Fitting an antibody Fv to a DUF4258 domain protein

A surface of β-strands and loops lined with carboxylates poses an awkward problem: its charges are comfortable in water, and only a few hydrophobic side chains lie among them. Such is the site on our target, a DUF4258 domain-containing protein from Planctomycetales. Every structure and binding effect described here is computed, not measured.

Target: MQVIWNYEPGENVAHIEEHGLTVEDVEFVLENYESEGISHSSHRPCVFGYTPDQVYIIVVYDPIDENTVYPITAYEVAEP

Starting Fv: VH: EVQLVESGGGLIQPGGSLRLSCAASGLTVSRYGMSWVRQAPGKGLEWVSVLWNLDNPGYAGSVKGRFTISRDNSKNTLYLQMNSLRAEDTAVYYCARNSVMKGMEVWGQGTTVTVSS VL: DIQMTQSPSSLSASVGDRVTITCRASQSVSFYLNWYQQKPGKAPKLLIYAAKILQSGVPSRFSGSGSGTDFTLTISSLQPEDFATYYCQQSHNYIGPTFGPGTKVDIK

Predicted structure:
Amino acid sequence: MQVIWNYEPGENVAHIEEHGLTVEDVEFVLENYESEGISHSSHRPCVFGYTPDQVYIIVVYDPIDENTVYPITAYEVAEP
Amino acid sequence: EVQLVESGGGLIQPGGSLRLSCAASGLTVSRYGMSWVRQAPGKGLEWVSVLWNLDNPGYAGSVKGRFTISRDNSKNTLYLQMNSLRAEDTAVYYCARNSVMKGMEVWGQGTTVTVSS
Amino acid sequence: DIQMTQSPSSLSASVGDRVTITCRASQSVSFYLNWYQQKPGKAPKLLIYAAKILQSGVPSRFSGSGSGTDFTLTISSLQPEDFATYYCQQSHNYIGPTFGPGTKVDIK
Repeated sequence: MQVIWNYEPGENVAHIEEHGLTVEDVEFVLENYESEGISHSSHRPCVFGYTPDQVYIIVVYDPIDENTVYPITAYEVAEP
Repeated sequence: EVQLVESGGGLIQPGGSLRLSCAASGLTVSRYGMSWVRQAPGKGLEWVSVLWNLDNPGYAGSVKGRFTISRDNSKNTLYLQMNSLRAEDTAVYYCARNSVMKGMEVWGQGTTVTVSS
Repeated sequence: DIQMTQSPSSLSASVGDRVTITCRASQSVSFYLNWYQQKPGKAPKLLIYAAKILQSGVPSRFSGSGSGTDFTLTISSLQPEDFATYYCQQSHNYIGPTFGPGTKVDIK
């Protein structure tokens, strides 16, 4: 799976870093998620899983093609 | 092994109600999108309803307002409550697991609903 | 709902023939197009997802192409087990994934 990151201010890397997450955390969850859904607010697909440090997060993303995604945001959520 | 087993079909009069069940094993219904798809005798596949893990239901226009999709996570079971049934609802009803990227990989064998006076 | 159409509605072919089935969506579905095979009395089986990716265990004689609104399923050399009905389905609308009407492939 390829993940697209934009390091410009106000873009997706900045959004995940605002929540105390790294690009590595998000990539790990995208590859090792436990469940998937559709975000109520954005109508985008999302995945749920644990970071390597065992923080349970949501990752909201846009699929670009069958093997490429663009993460929109990610943040910690309550465990199910 | 992943399995979906539908039940609850039968013969019902127009205007009646039925609840279909889809019991899952080898997968957790709350973790994926789950759909109902029906097929009238001699006809093609018709998507009926979908439910995602955040309780985001979708309904085909032909059933909206009459059918309700739901799940019971403790029983690992998906439901379709069908009210105000019509003759055109006569079909085999399948449940299927939806994936965002892969469509419907896993299907049950179906349960038959016949709406007839 | 996104409306899906297929062409032809049915066809007759011989073993070894190249078979082409087309699918059209009423609006762009990007790459979110899946193909299913169904035999009488059986549940559908996923063949192709993301317009062109073969599901695990599907023979390489099946291929998919297209994007946006126009899609094609091709069987390069028809085998006896390929006589079935084929459905396209869009999954671009995550809460409204609709099917095409189907194409029946019969023995000639």

Numbering runs sequentially along each chain, following no antibody scheme. Residues labelled heavy or light are the binder's.

The first candidate combines heavy Leu54→Val and light Tyr94→Met. The leucine lies against target His40 and Phe48, the tyrosine against target Ile38 and Pro45. In this variant, predicted binding is far weaker than at the start. No reliable pose emerges, so I can only suspect that two hydrophobic contacts suffer.

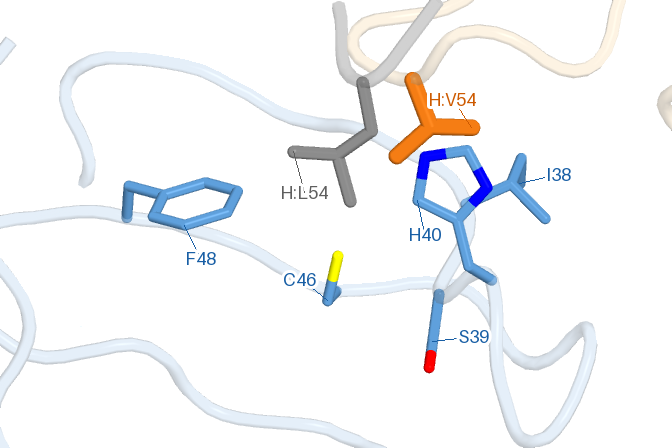
Heavy Leu54→Val overlaid on the earlier pose, with the old side chain gray, the new one orange, and target Ile38, His40 and Phe48 among those in blue. The close-ups each come from a single predicted structure, whose polar contacts are dashed; some don't hold up in repeat predictions, and the text doesn't count them.

Next come heavy Arg31→Lys and light Asn93→Gly. The arginine rests on target Ser35 and pairs backbones with Glu36; the asparagine has no lasting contact. If these are introduced, binding is expected to weaken. The complex is too uncertain to show why.

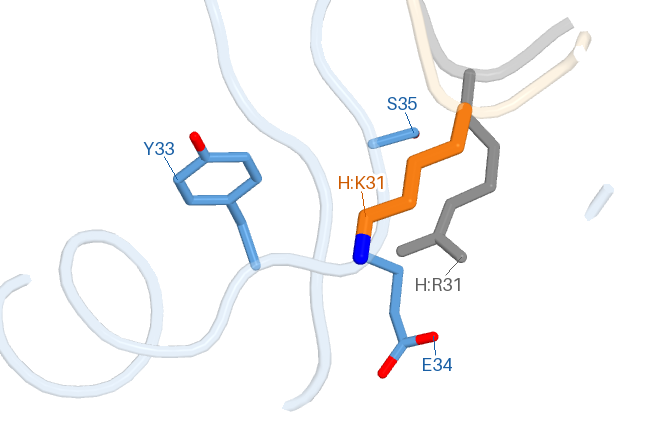
Heavy Arg31→Lys beside target Tyr33, Glu34 and Ser35.

Heavy Ser99→Asp and light Lys52→Arg alter a serine grazing target Glu36 and a lysine lying against target Glu66. The pair is predicted to be detrimental. The placement is unreliable, though an aspartate near Glu36 would plausibly be repelled.

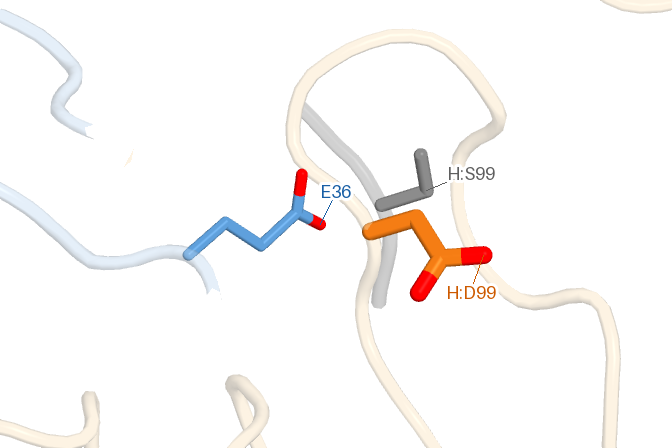
Heavy Ser99→Asp beside target Glu36.

Heavy Leu54→Asn and heavy Ser99→Arg revisit the leucine on target His40 and Phe48 and the serine near target Glu36. With them, the modelled complex seems more tightly bound, and this becomes the working design. Heavy Arg99 forms a salt bridge with target Glu36 and a hydrogen bond to Tyr33, while heavy Asn54 finds no settled partner. The arginine's contacts may outweigh the lost leucine packing, but neither substitution is tested alone.

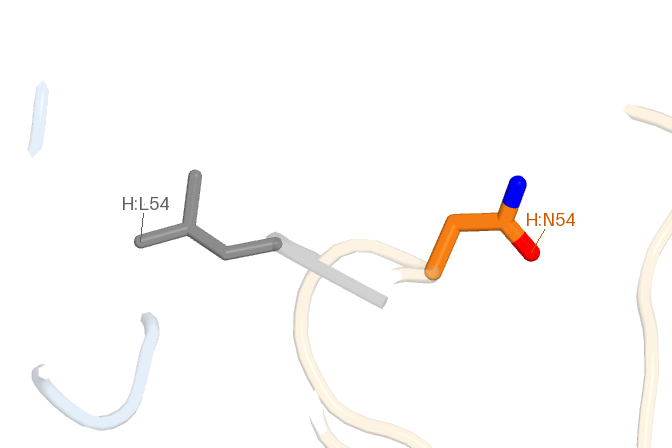
Heavy Leu54→Asn, with the old binder overlaid on the new pose and no target residue near enough to draw.

Light Ser30→Arg and light Tyr94→Phe replace a serine without a regular partner and the ring covering target Ile38 and Pro45. The binder shows a predicted gain in affinity, and both are kept. Light Arg30 makes a salt bridge to target Asp62 and hydrogen-bonds to the Pro63 backbone, which probably adds an anchor. The phenylalanine preserves the packing, suggesting the hydroxyl is dispensable.

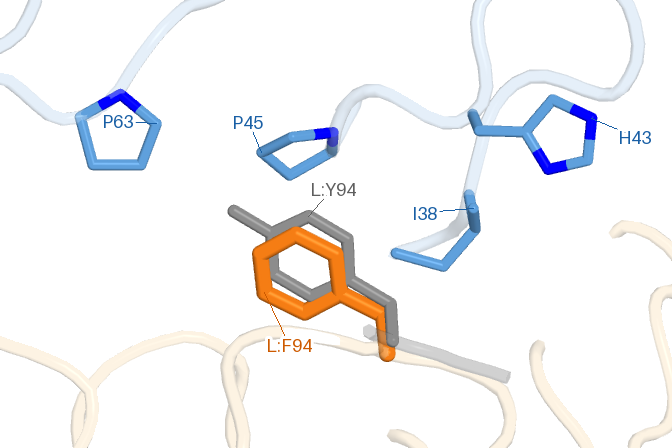
Light Tyr94→Phe with target Ile38, His43, Pro45 and Pro63.

Light Arg30→Gly and light Lys52→Glu change that partner of target Asp62 and a lysine now just brushing target Glu66. Computed binding is weaker than in the working design. Neither new residue holds a contact. The salt bridge is gone, and extra negative charge probably sits poorly near this acidic stretch.

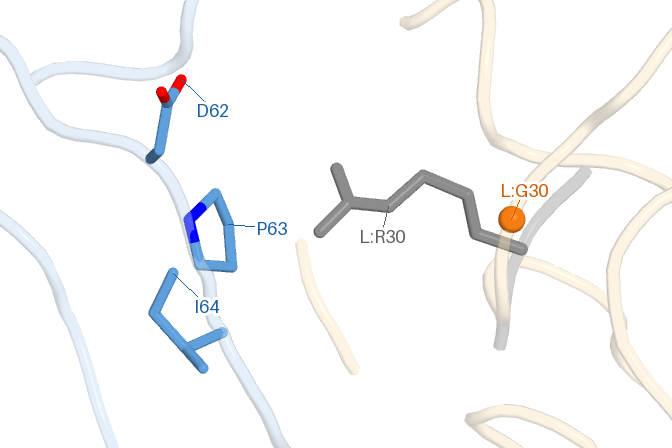
Light Arg30→Gly with target Asp62, Pro63 and Ile64.

Heavy Arg31→Tyr comes with heavy Arg99→Asn. The first arginine hydrogen-bonds to the target backbone at Tyr33 and Glu36, and the second pairs with the Glu36 carboxylate. If both are replaced, binding is expected to weaken greatly. There is no trustworthy pose, but losing two positive charges against an acidic surface is a reasonable explanation.

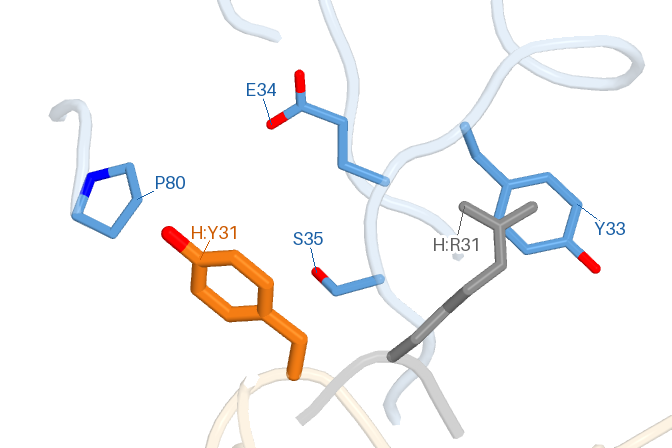
Heavy Arg31→Tyr with target Tyr33, Glu34, Ser35 and Pro80.

The next candidate carries heavy Asn53→Gly, heavy Lys102→Arg and light Asn93→Asp. Of the old residues, only heavy Asn53 engages the target, hydrogen-bonding to Ser35. The set is predicted to be beneficial and is carried forward. Heavy Gly53 pairs backbones with target Glu36, while the other two still make no steady contact. Glycine may let the loop settle against the strand, though its share is not isolated. The gain comes despite heavy Arg99 losing its salt bridge.

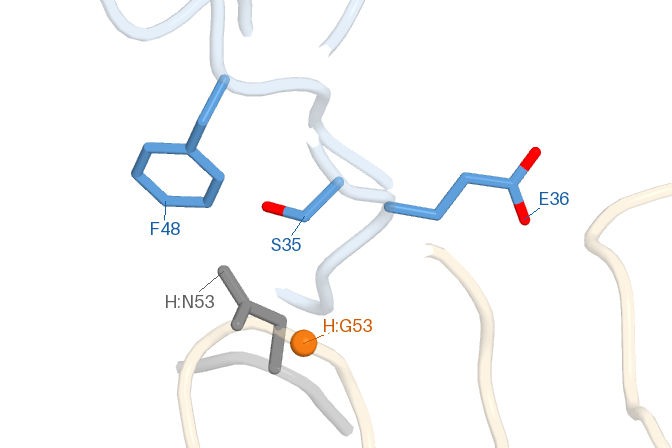
Heavy Asn53→Gly with target Ser35, Glu36 and Phe48.

Heavy Tyr32→Phe and heavy Asn54→Tyr follow. The old tyrosine leans on target Tyr33 and Glu36; the asparagine by now touches target Gly37 and Phe48 and hydrogen-bonds to the Ile38 backbone. With these, the modelled complex seems more loosely bound. Heavy Phe32 keeps the same neighbours, whereas heavy Tyr54 lies on target His40 and Phe48 and bonds to His40 through its backbone. The cost may lie in the lost Ile38 bond or the missing hydroxyl at heavy 32.

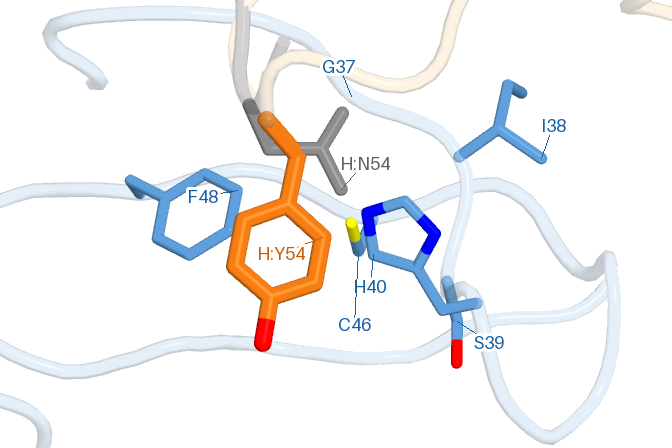
Heavy Asn54→Tyr with target Gly37, Ile38, His40 and Phe48.

Heavy Arg99→Tyr, heavy Val100→Asn and light Phe31→Val are tried together. The arginine now only skims target Tyr33 and Glu36. The valine touches target Pro45 and bonds through its backbone to Glu36, and the phenylalanine covers target Pro63, Ile64 and Asp65. Afterwards the binder shows a large loss in predicted affinity. It cannot be placed reliably; my guess is that too much nonpolar contact disappears.

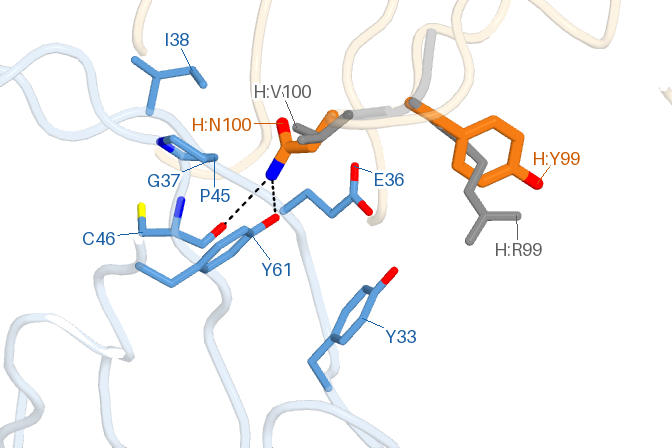
Heavy Val100→Asn and Arg99→Tyr with target Tyr33, Glu36, Ile38 and Pro45.

Heavy Tyr32→His and light Ile53→Thr change the ring on target Tyr33 and Glu36 and an isoleucine against target Glu66. In this variant, predicted binding is stronger, and both join the working design. The histidine retains the packing and adds a hydrogen bond to Tyr33, while the threonine hydrogen-bonds to Glu66. Each seems to give a polar target group a better-matched partner.

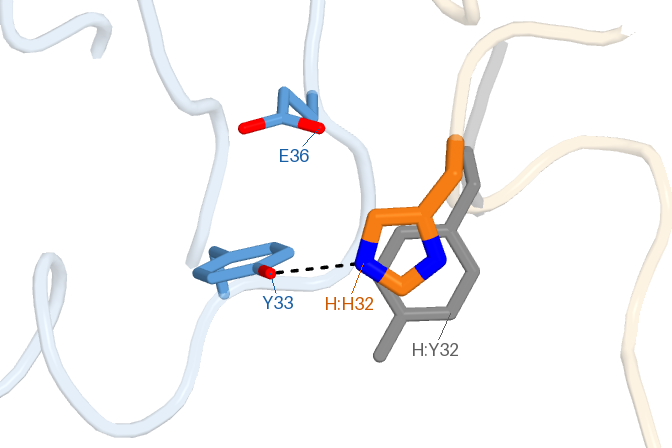
Heavy Tyr32→His with target Tyr33 and Glu36.

Heavy His32→Arg, light Arg30→Tyr and light Tyr32→Leu replace that histidine, the arginine paired with target Asp62, and a ring on target Pro63. If they are introduced, binding is expected to weaken sharply. None of the new residues keeps a stable contact. Heavy Arg31 and Arg99 gain salt bridges to target Glu34 and Glu36, respectively, apparently too little to compensate.

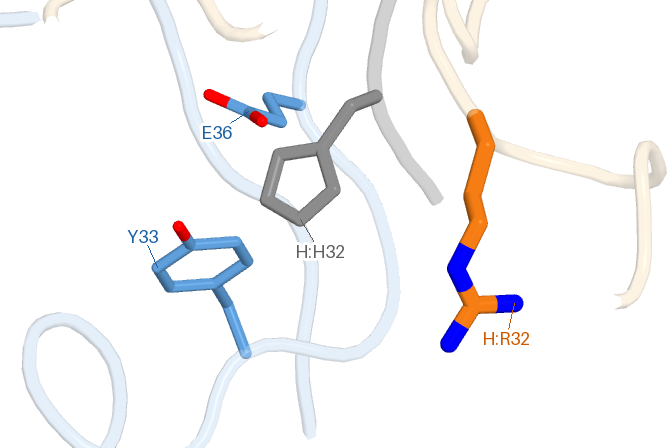
Heavy His32→Arg with target Tyr33 and Glu36.

Heavy His32→Arg is then paired with heavy Asn54→Asp, changing the hydrogen-bond partners of target Tyr33 and the Ile38 backbone. The combination is predicted to be strongly detrimental, and yields no dependable pose. Arginine may fit poorly where a ring sat, and aspartate cannot donate a side-chain hydrogen bond as asparagine can.

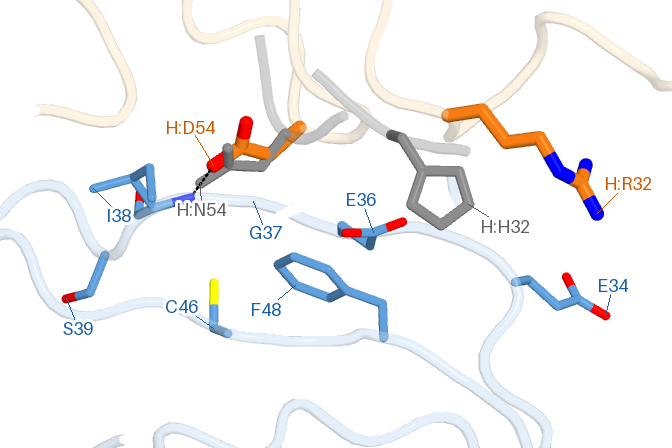
Heavy Asn54→Asp and His32→Arg with target Glu34, Glu36, Ile38 and Phe48.

Heavy Asp55→Glu and light Phe94→Asn alter a residue at the fringe of target His40 and the ring over target Ile38 and Pro45. With them, the computed complex seems looser. The glutamate stays marginal, while the asparagine touches Ile38 but loses Pro45, and heavy His32 trades its hydrogen bond from target Tyr33 to Glu36. Taken with the earlier methionine, this suggests light 94 prefers an aromatic ring.

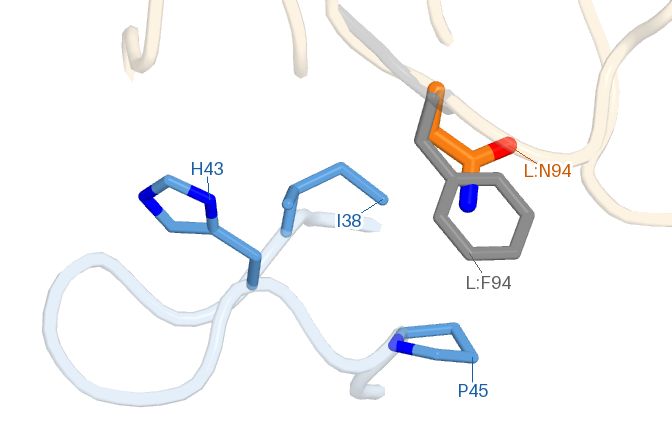
Light Phe94→Asn with target Ile38, His43 and Pro45.

Heavy Asn56→Glu accompanies heavy Glu105→Gly. The asparagine bonds to the target Ile38 backbone and touches His40; the old glutamate has no persistent contact. The binder shows roughly the same predicted affinity as the working design, which stays unchanged. Heavy Glu56 lies against both target residues and hydrogen-bonds to His40, so one bond may simply replace another.

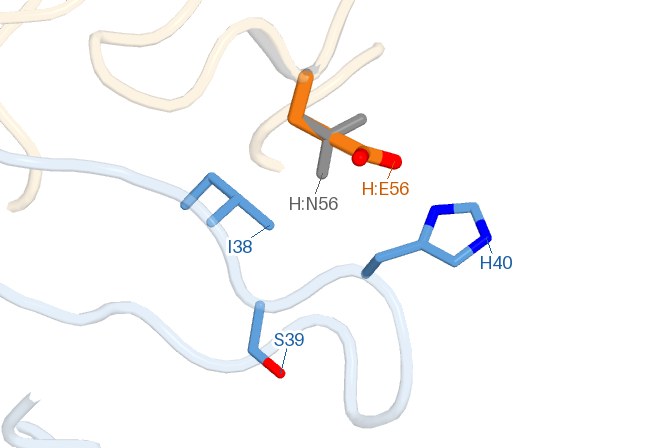
Heavy Asn56→Glu with target Ile38, Ser39 and His40.

The best design therefore carries heavy Tyr32→His, Asn53→Gly, Leu54→Asn, Ser99→Arg and Lys102→Arg, with light Ser30→Arg, Ile53→Thr, Asn93→Asp and Tyr94→Phe. It is predicted to bind far better than the start, with a confidently modelled interface.

Final Fv: VH: EVQLVESGGGLIQPGGSLRLSCAASGLTVSRHGMSWVRQAPGKGLEWVSVLWGNDNPGYAGSVKGRFTISRDNSKNTLYLQMNSLRAEDTAVYYCARNRVMRGMEVWGQGTTVTVSS VL: DIQMTQSPSSLSASVGDRVTITCRASQSVRFYLNWYQQKPGKAPKLLIYAAKTLQSGVPSRFSGSGSGTDFTLTISSLQPEDFATYYCQQSHDFIGPTFGPGTKVDIK

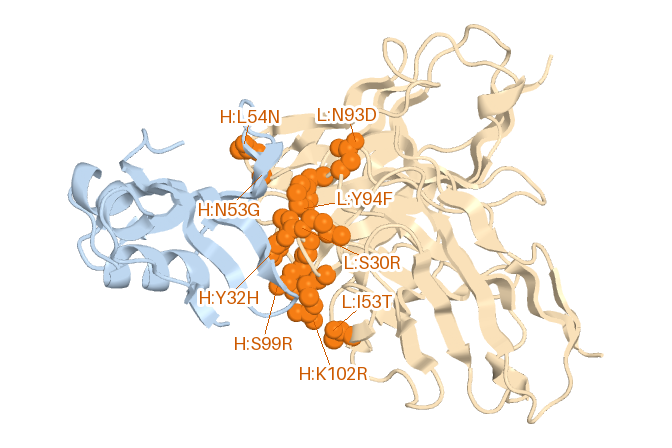
The final complex, with the target pale blue, the binder pale orange, and side chains that differ from the start as orange spheres.

The predictions favor a binder that hydrogen-bonds to the target's strand backbone: at Glu36 through the main chain of heavy Arg31 and Gly53, and at Ile38 through the amides of heavy Asn54 and Asn56, although heavy 56 appears to tolerate glutamate. They also favor nonpolar cover over target Ile38, Pro45 and Pro63, supplied by heavy Trp52, Val100 and Met101 and by rings at light 31, 32 and 94.

Around that core, the preferred partners are polar and specific: light Arg30 for target Asp62, light Thr53 for target Glu66, and heavy His32 for target Tyr33. Arginine at heavy 99 accompanies the better designs, though its salt bridge comes and goes. Candidates that give up the light-chain rings, put acids at heavy 54, heavy 99 or light 52, or put arginine at heavy 32 all fare worse, so even on this acidic surface a positive charge seems to need the right location. Because the substitutions always come in groups, each single-position preference remains an inference.